A phenylalanine near the end of a helix is the landmark of this site, with a glycine, a serine, a threonine and a proline following it into a loop. Around that stretch lie other greasy patches and a few charged residues, so a binder here needs both nonpolar packing and well-placed charge. The target is a Panacea domain-containing protein from Lactobacillaceae, and the sequence shown may be only one of its domains. The binder is an 88-residue minibinder.

All structures here, and the direction of every change in binding, were computed; none was confirmed by measurement.

Target: MTMNQLAEHIIAVDNNNDVVITNLKLQKVMYFLLKYIIQNNDLKDAEDIYDLPFSVWRYGPVVESIYERYKVFGSTPIVESNEERKEYSQYNDEIIRLSKMDVFELVRQSHEEDFWKQNEFKISGWRSSIFYTLNDVGAEG

Starting design: MKLSRAELLEEGRRVYREARRRGLSEDRALAETFRHLMRYSTVPRAELDSEEALFESQIKLERSESKEDVRLIAAVVREILREARRRR

The landmark is the target's Phe73, followed by Gly74, Ser75, Thr76 and Pro77. In the starting model, the binder's second helix lay against this stretch, its third helix reached toward Leu24, Tyr59 and Phe104, and its fourth ran past Asp18 and Val79. Each step below was compared with the reference, the best design so far.

## Step 1: L30M, L54T and R78Q

The L30M, L54T and R78Q variant was a predicted drop, binding the target far worse, so the starting design stayed the reference. Met30 on helix 2 still packed on the target's Val79, and Thr54 on helix 3 still met Gly74. The clearest loss was on helix 4, where Arg78 had paired with the target's Asp18 and touched Asn15. Gln78 kept only Val79. Glutamine carries no charge, which probably hurt beside Asp18, though the three mutations were not separated.

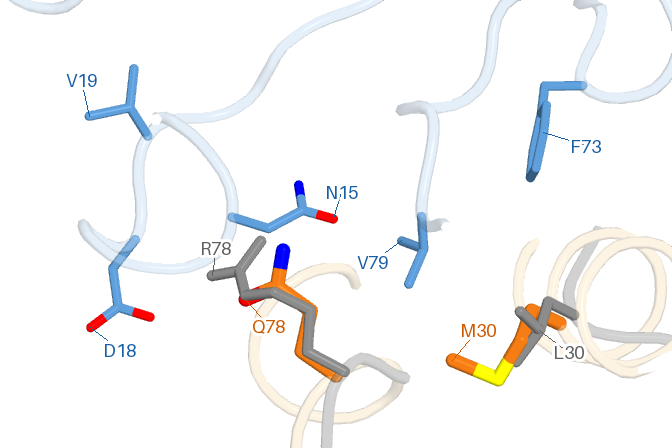
R78Q and L30M near the target's Asn15, Asp18, Phe73 and Val79, with the old side chains in gray, the new ones in orange and the target's residues in blue. In every panel, a dashed line is a polar contact in that particular model; the text counts only contacts that most of the models share.

## Step 2: L54I and I59L

For the binder in complex with the target, the L54I and I59L variant was predicted to be an affinity-enhancing change, and it became the reference. Both positions are on helix 3. Leu54 had packed on the target's Gly74; Ile54 reached Lys71 as well. Ile59 had packed on Phe104, and Leu59 added Tyr59 of the target. The gain plausibly reflects this wider nonpolar contact, but the pair shares the credit.

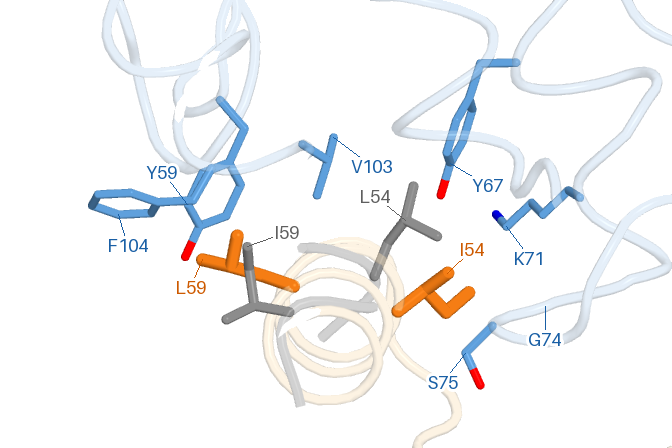
L54I and I59L, with the target's Lys71, Gly74, Tyr59 and Phe104 among the residues drawn.

## Step 3: Q58A, A75S and R85E

With Q58A, A75S and R85E introduced into the binder, binding to the target was predicted to improve, and all three were carried forward. Gln58, on helix 3, had made hydrogen bonds to Thr22 and to the backbones of Leu24 and Gly74. Ala58 kept only its packing on Leu24. On helix 4, residues 75 and 85 stayed at the fringe, near Asp18 and Ser81. The contacts do not explain this gain: on paper, the binder lost more than it won.

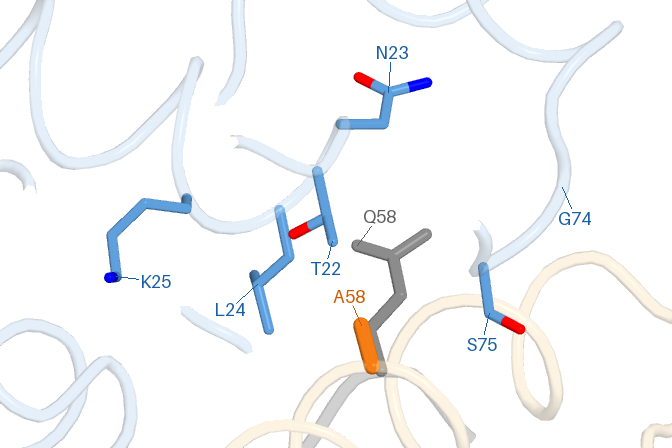
Q58A beside the target's Thr22, Leu24, Gly74 and Ser75.

## Step 4: F55W, L59M and A74M

Once F55W, L59M and A74M were introduced, the predicted interaction between binder and target weakened greatly, and the reference did not change. Phe55 on helix 3 had sat among the target's Asn23, Leu24, Trp57, Tyr59, Val62, Tyr67 and Trp126. Trp55 lost Asn23 and Trp126. Met59 no longer touched Val103, while Met74 on helix 4 gained Val79. The bulkier tryptophan may have fitted this crowded pocket poorly, but any of the three could be to blame.

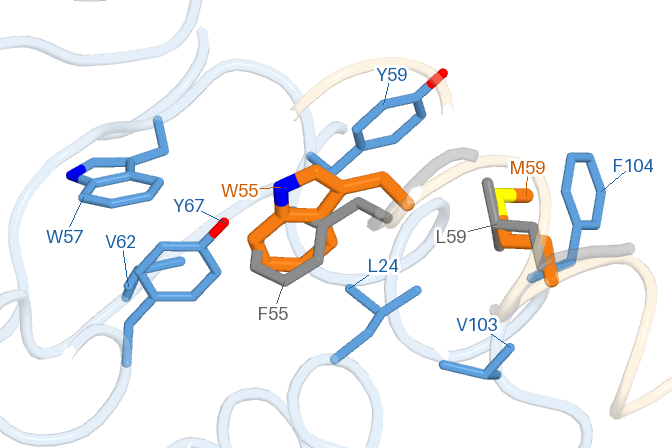
F55W and L59M, with the target's Leu24, Trp57, Tyr59, Tyr67 and Phe104 among the residues drawn.

## Step 5: L24A, A53N and S57G

In comparison to the reference, the binder carrying L24A, A53N and S57G showed a predicted gain in affinity for the target, and it became the new reference. Residue 24, in a loop, touched nothing on the target before or after. On helix 3, Asn53 packed on Trp126, which Ala53 had not reached, and Gly57 stayed as marginal near Ser75 as Ser57 had been. The new contact with Trp126 may have helped, but it was not tested alone.

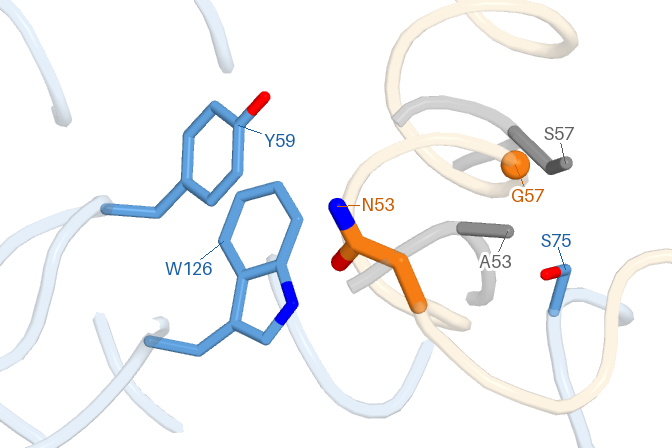
A53N and S57G near the target's Tyr59, Ser75 and Trp126.

## Step 6: L30V, I54E, A74P and L81E

Per the model, binding after L30V, I54E, A74P and L81E moved sharply downward relative to the reference, which was kept. Before the change, Leu30 packed on Val79, Ile54 on Asn23, Tyr67, Lys71 and Gly74, and Leu81 on Val79, Glu80 and Ser81. Afterward the binder could not be placed reliably, so no new contacts can be read. Two glutamates replacing greasy side chains probably contributed, one of them where Leu81 had lain beside the target's own Glu80.

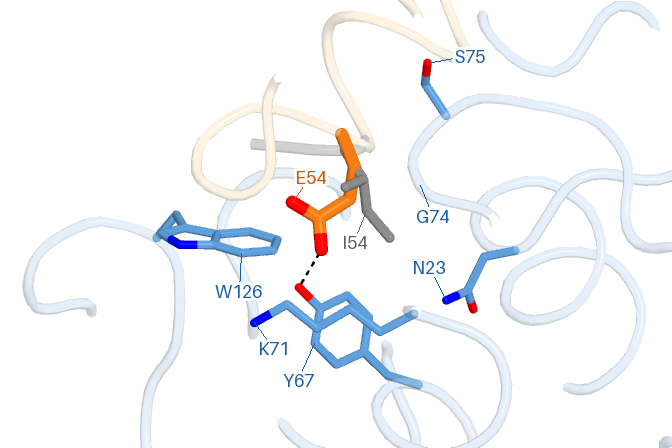
I54E, with the target's Asn23, Tyr67, Lys71 and Gly74 among the residues drawn.

## Step 7: F34N, E56R, L61W and E85A

The F34N, E56R, L61W and E85A variant was a predicted drop, binding the target worse, and was set aside. On helix 2, Phe34 had packed on Thr76, Pro77 and Val79; Asn34 made hydrogen bonds to Thr76 and the backbone of Pro77 instead. Trp61 gained contacts with Thr22 and Pro77, while residues 56 and 85 lost hydrogen bonds to Tyr59 and Ser81. Small, polar asparagine was probably a poor trade for phenylalanine on this nonpolar patch.

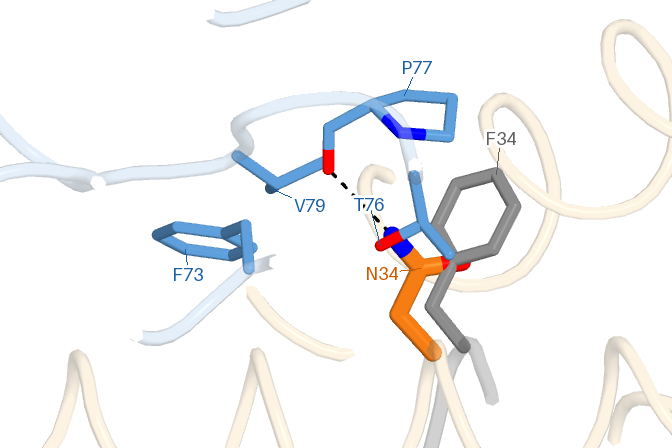
F34N near the target's Phe73, Thr76, Pro77 and Val79.

## Step 8: E62I, R63V and E85Y

For the binder in complex with the target, the E62I, R63V and E85Y variant was predicted to be a strongly affinity-reducing change, and the reference stood. Glu62 on helix 3 had formed a salt bridge with Lys25 and packed on Val103; Ile62 kept only Val103. Val63 still packed on Phe104, as Arg63 had, and Tyr85 still bonded to Ser81. The lost charge pairing with Lys25 is a likely factor.

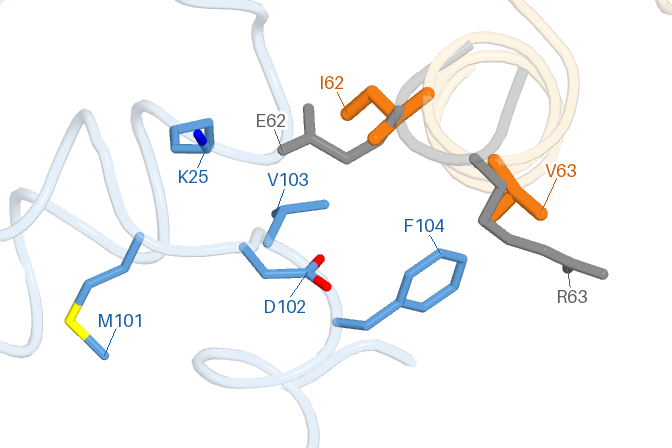
E62I and R63V, with the target's Lys25, Asp102, Val103 and Phe104 among the residues drawn.

## Step 9: E26N, F55L, V70A and R78K

With E26N, F55L, V70A and R78K introduced into the binder, binding to the target was predicted to weaken greatly, and none was carried forward. Leu55 lost Phe55's contacts with Tyr59 and Val62. Ala70 on helix 4 no longer reached Pro77. Lys78 kept Asn15 but lost the salt bridge with Asp18, and residue 26 had barely met the target anyway. Smaller side chains at 55 and 70 probably left nonpolar surface uncovered.

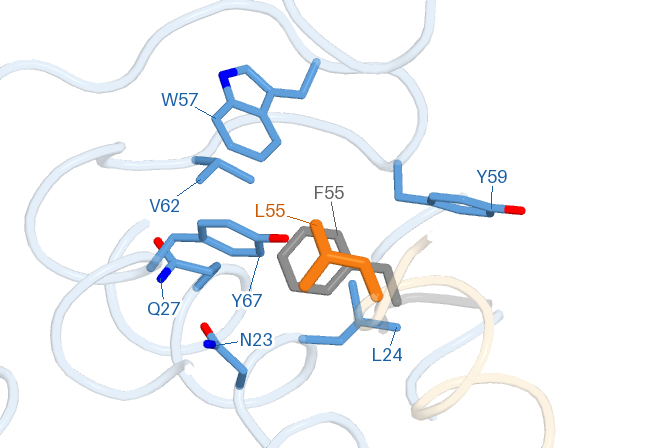
F55L, with the target's Leu24, Trp57, Tyr59, Val62 and Tyr67 among the residues drawn.

## Step 10: D27G and D49E

Once D27G and D49E were introduced, the interaction between binder and target was predicted to persist essentially unaltered, so the reference was retained. Asp27 on helix 2 had packed on Phe73 and Glu80; Gly27 only grazed Phe73. Residue 49, in a loop, made no steady contact either way. Removing Asp27's negative charge from beside Glu80 may have offset the lost packing.

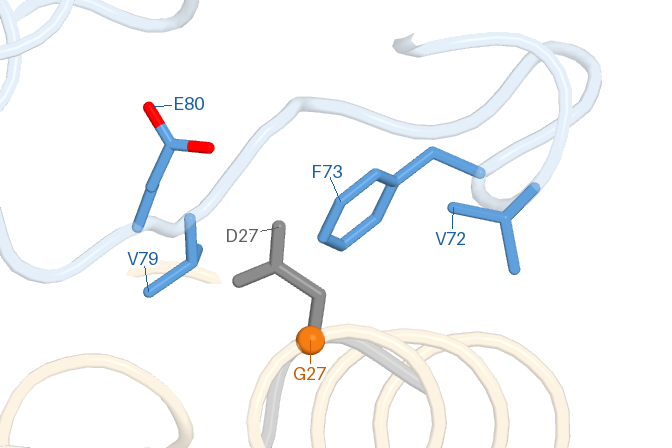
D27G near the target's Val72, Phe73, Val79 and Glu80.

## Step 11: E26H and R63F

In comparison to the reference, the binder carrying E26H and R63F showed a large predicted loss of affinity for the target, and it was not kept. Phe63 packed on both Asp102 and Phe104, where Arg63 had packed on Phe104 alone, so local contact did not shrink. His26 made no steady contact. Losing a positive charge near Asp102 may have mattered, as it may have with R63V.

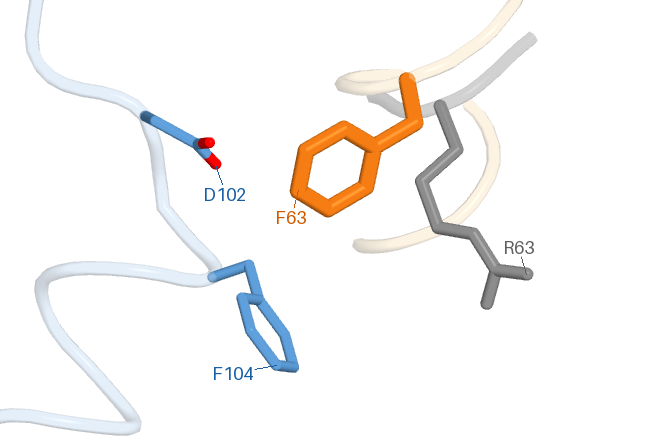
R63F beside the target's Asp102 and Phe104.

## Step 12: E26R and A31G

Per the model, binding after E26R and A31G moved downward relative to the reference, which remained in place. Ala31 on helix 2 had packed on the target's Val72 and Phe73, and Gly31 scarcely met either. Arg26 lost Glu26's faint contact with Ser81. Glycine has no side chain to cover nonpolar surface, which may account for part of the loss.

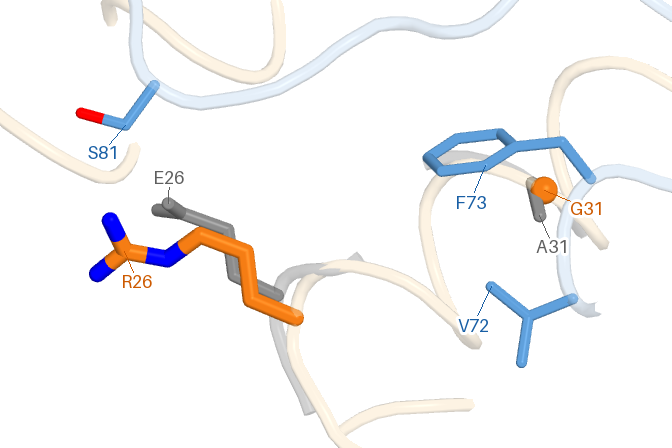
A31G and E26R near the target's Val72, Phe73 and Ser81.

## Step 13: L59Q and E62R

The L59Q and E62R variant was a predicted drop, binding the target far worse, and the reference held. Leu59 had packed on Leu24, Tyr59 and Phe104; Gln59 kept only Phe104. Arg62 gave up the salt bridge with Lys25 and formed one with Asp102 instead. A polar glutamine probably suits this greasy pocket poorly, but the two mutations cannot be told apart.

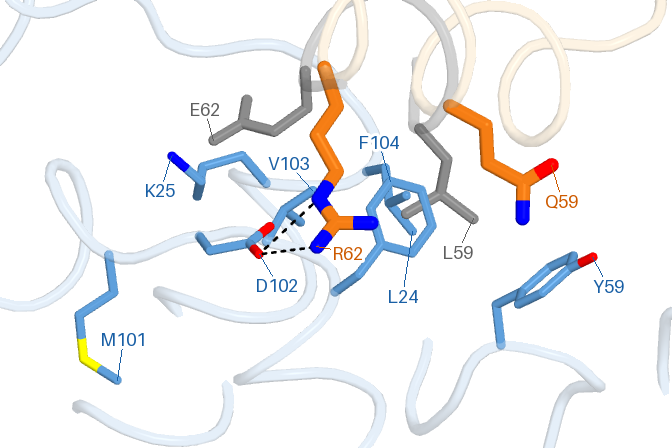
L59Q and E62R, with the target's Leu24, Lys25, Tyr59, Asp102 and Phe104 among the residues drawn.

## Step 14: D27G, M38A, R45V and D49E

For the binder in complex with the target, the D27G, M38A, R45V and D49E variant was predicted to be an affinity-enhancing change, and it became the reference. Glu49 now made hydrogen bonds to the side chain and backbone of Ser75. Ala38 lost a faint contact with Thr76, and Val45 gained one. Since D27G and D49E alone had made no difference in step 10, the gain appears to depend on M38A, R45V or both, though their own contacts explain little.

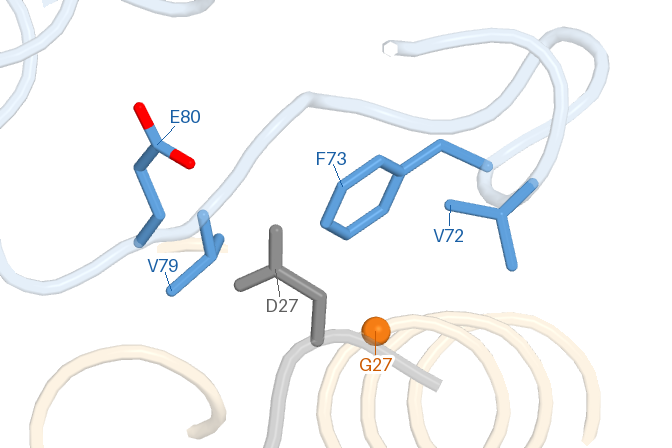
D27G near the target's Val72, Phe73, Val79 and Glu80.

## Step 15: V45I, E49P and E52D

With V45I, E49P and E52D introduced into the binder, binding to the target was predicted to weaken, and the reference stayed as it was. Pro49 lost both of Glu49's hydrogen bonds to Ser75. Asp52, on helix 3, only skimmed Trp126, where Glu52 had packed, and Ile45 lost its touch on Thr76. Proline's side chain cannot make the hydrogen bonds glutamate can, a plausible part of the loss.

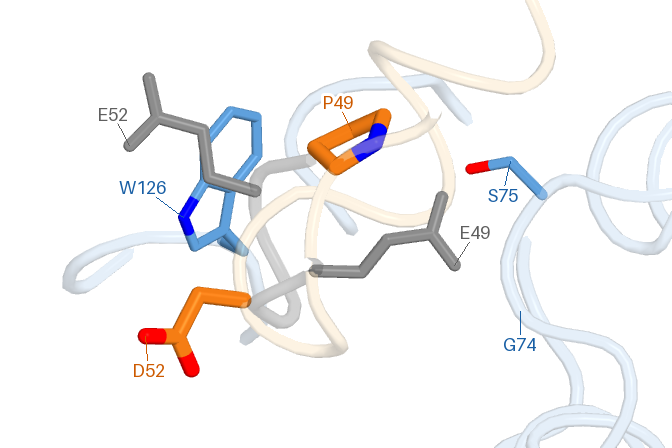
E49P and E52D near the target's Gly74, Ser75 and Trp126.

## Step 16: L30S, V45Y and E51Q

Once L30S, V45Y and E51Q were introduced, the predicted interaction between binder and target weakened, and the mutations were dropped. Leu30 had packed on Phe73 and Val79; Ser30 hardly met them. Gln51 removed a negative charge close to the target's Glu68, yet no benefit showed overall. Glu49, though unmutated, lost its bonds to Ser75. Small, polar serine was probably a weak substitute for leucine.

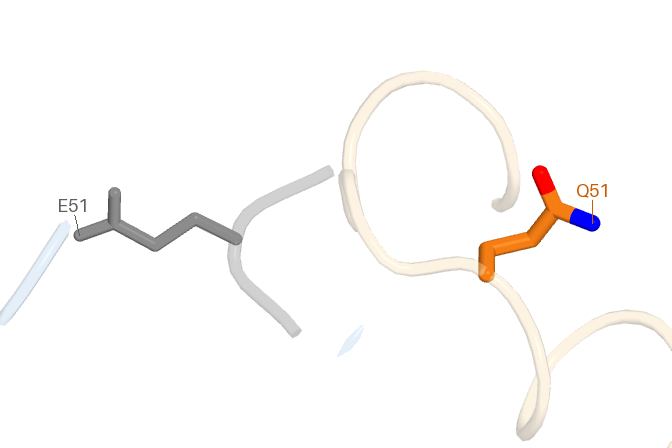
E51Q, with the old binder laid onto the new pose; no target residue is close enough to be drawn.

## The final design

The best design was the one from step 14, predicted to bind far better than the starting design.

Final design: MKLSRAELLEEGRRVYREARRRGASEGRALAETFRHLARYSTVPVAELESEENIFEGALKLERSESKEDVRLIASVVREILREAERRR

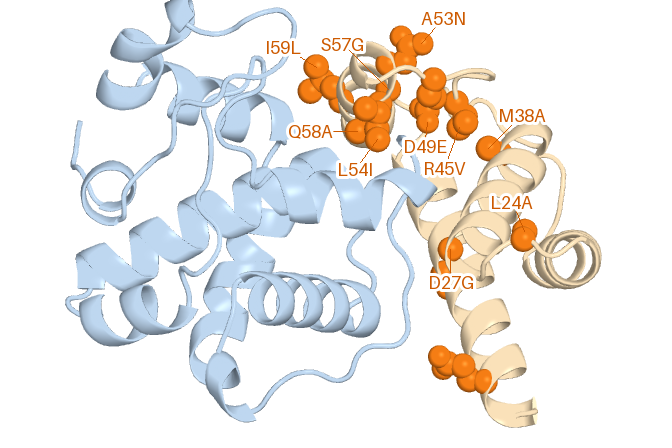
The whole final complex, with the target in pale blue, the binder in pale orange and the side chains that differ from the start as orange spheres.

## What this target wants from a binder

The predictions favor a nonpolar helix 2 against Phe73, Thr76, Pro77 and Val79: leucine at 30, alanine at 31 and phenylalanine at 34. On helix 3 they favor isoleucine at 54, phenylalanine at 55 and leucine at 59; both larger and smaller replacements at 55 appeared in losing variants. Charge matters at the edges, with Glu62 facing Lys25, Arg63 near Asp102 and Arg78 paired with Asp18. Glu49 suits Ser75, though its value alone is unproven.

What to avoid, on this evidence, is polar or charged side chains in the greasy positions, and loss of the charges at 62, 63 and 78. Most of these mutations were tested in groups, so each preference is a lead rather than a rule. The alanine at 58 is a useful caution: a variant can be predicted to improve even as it gives up hydrogen bonds.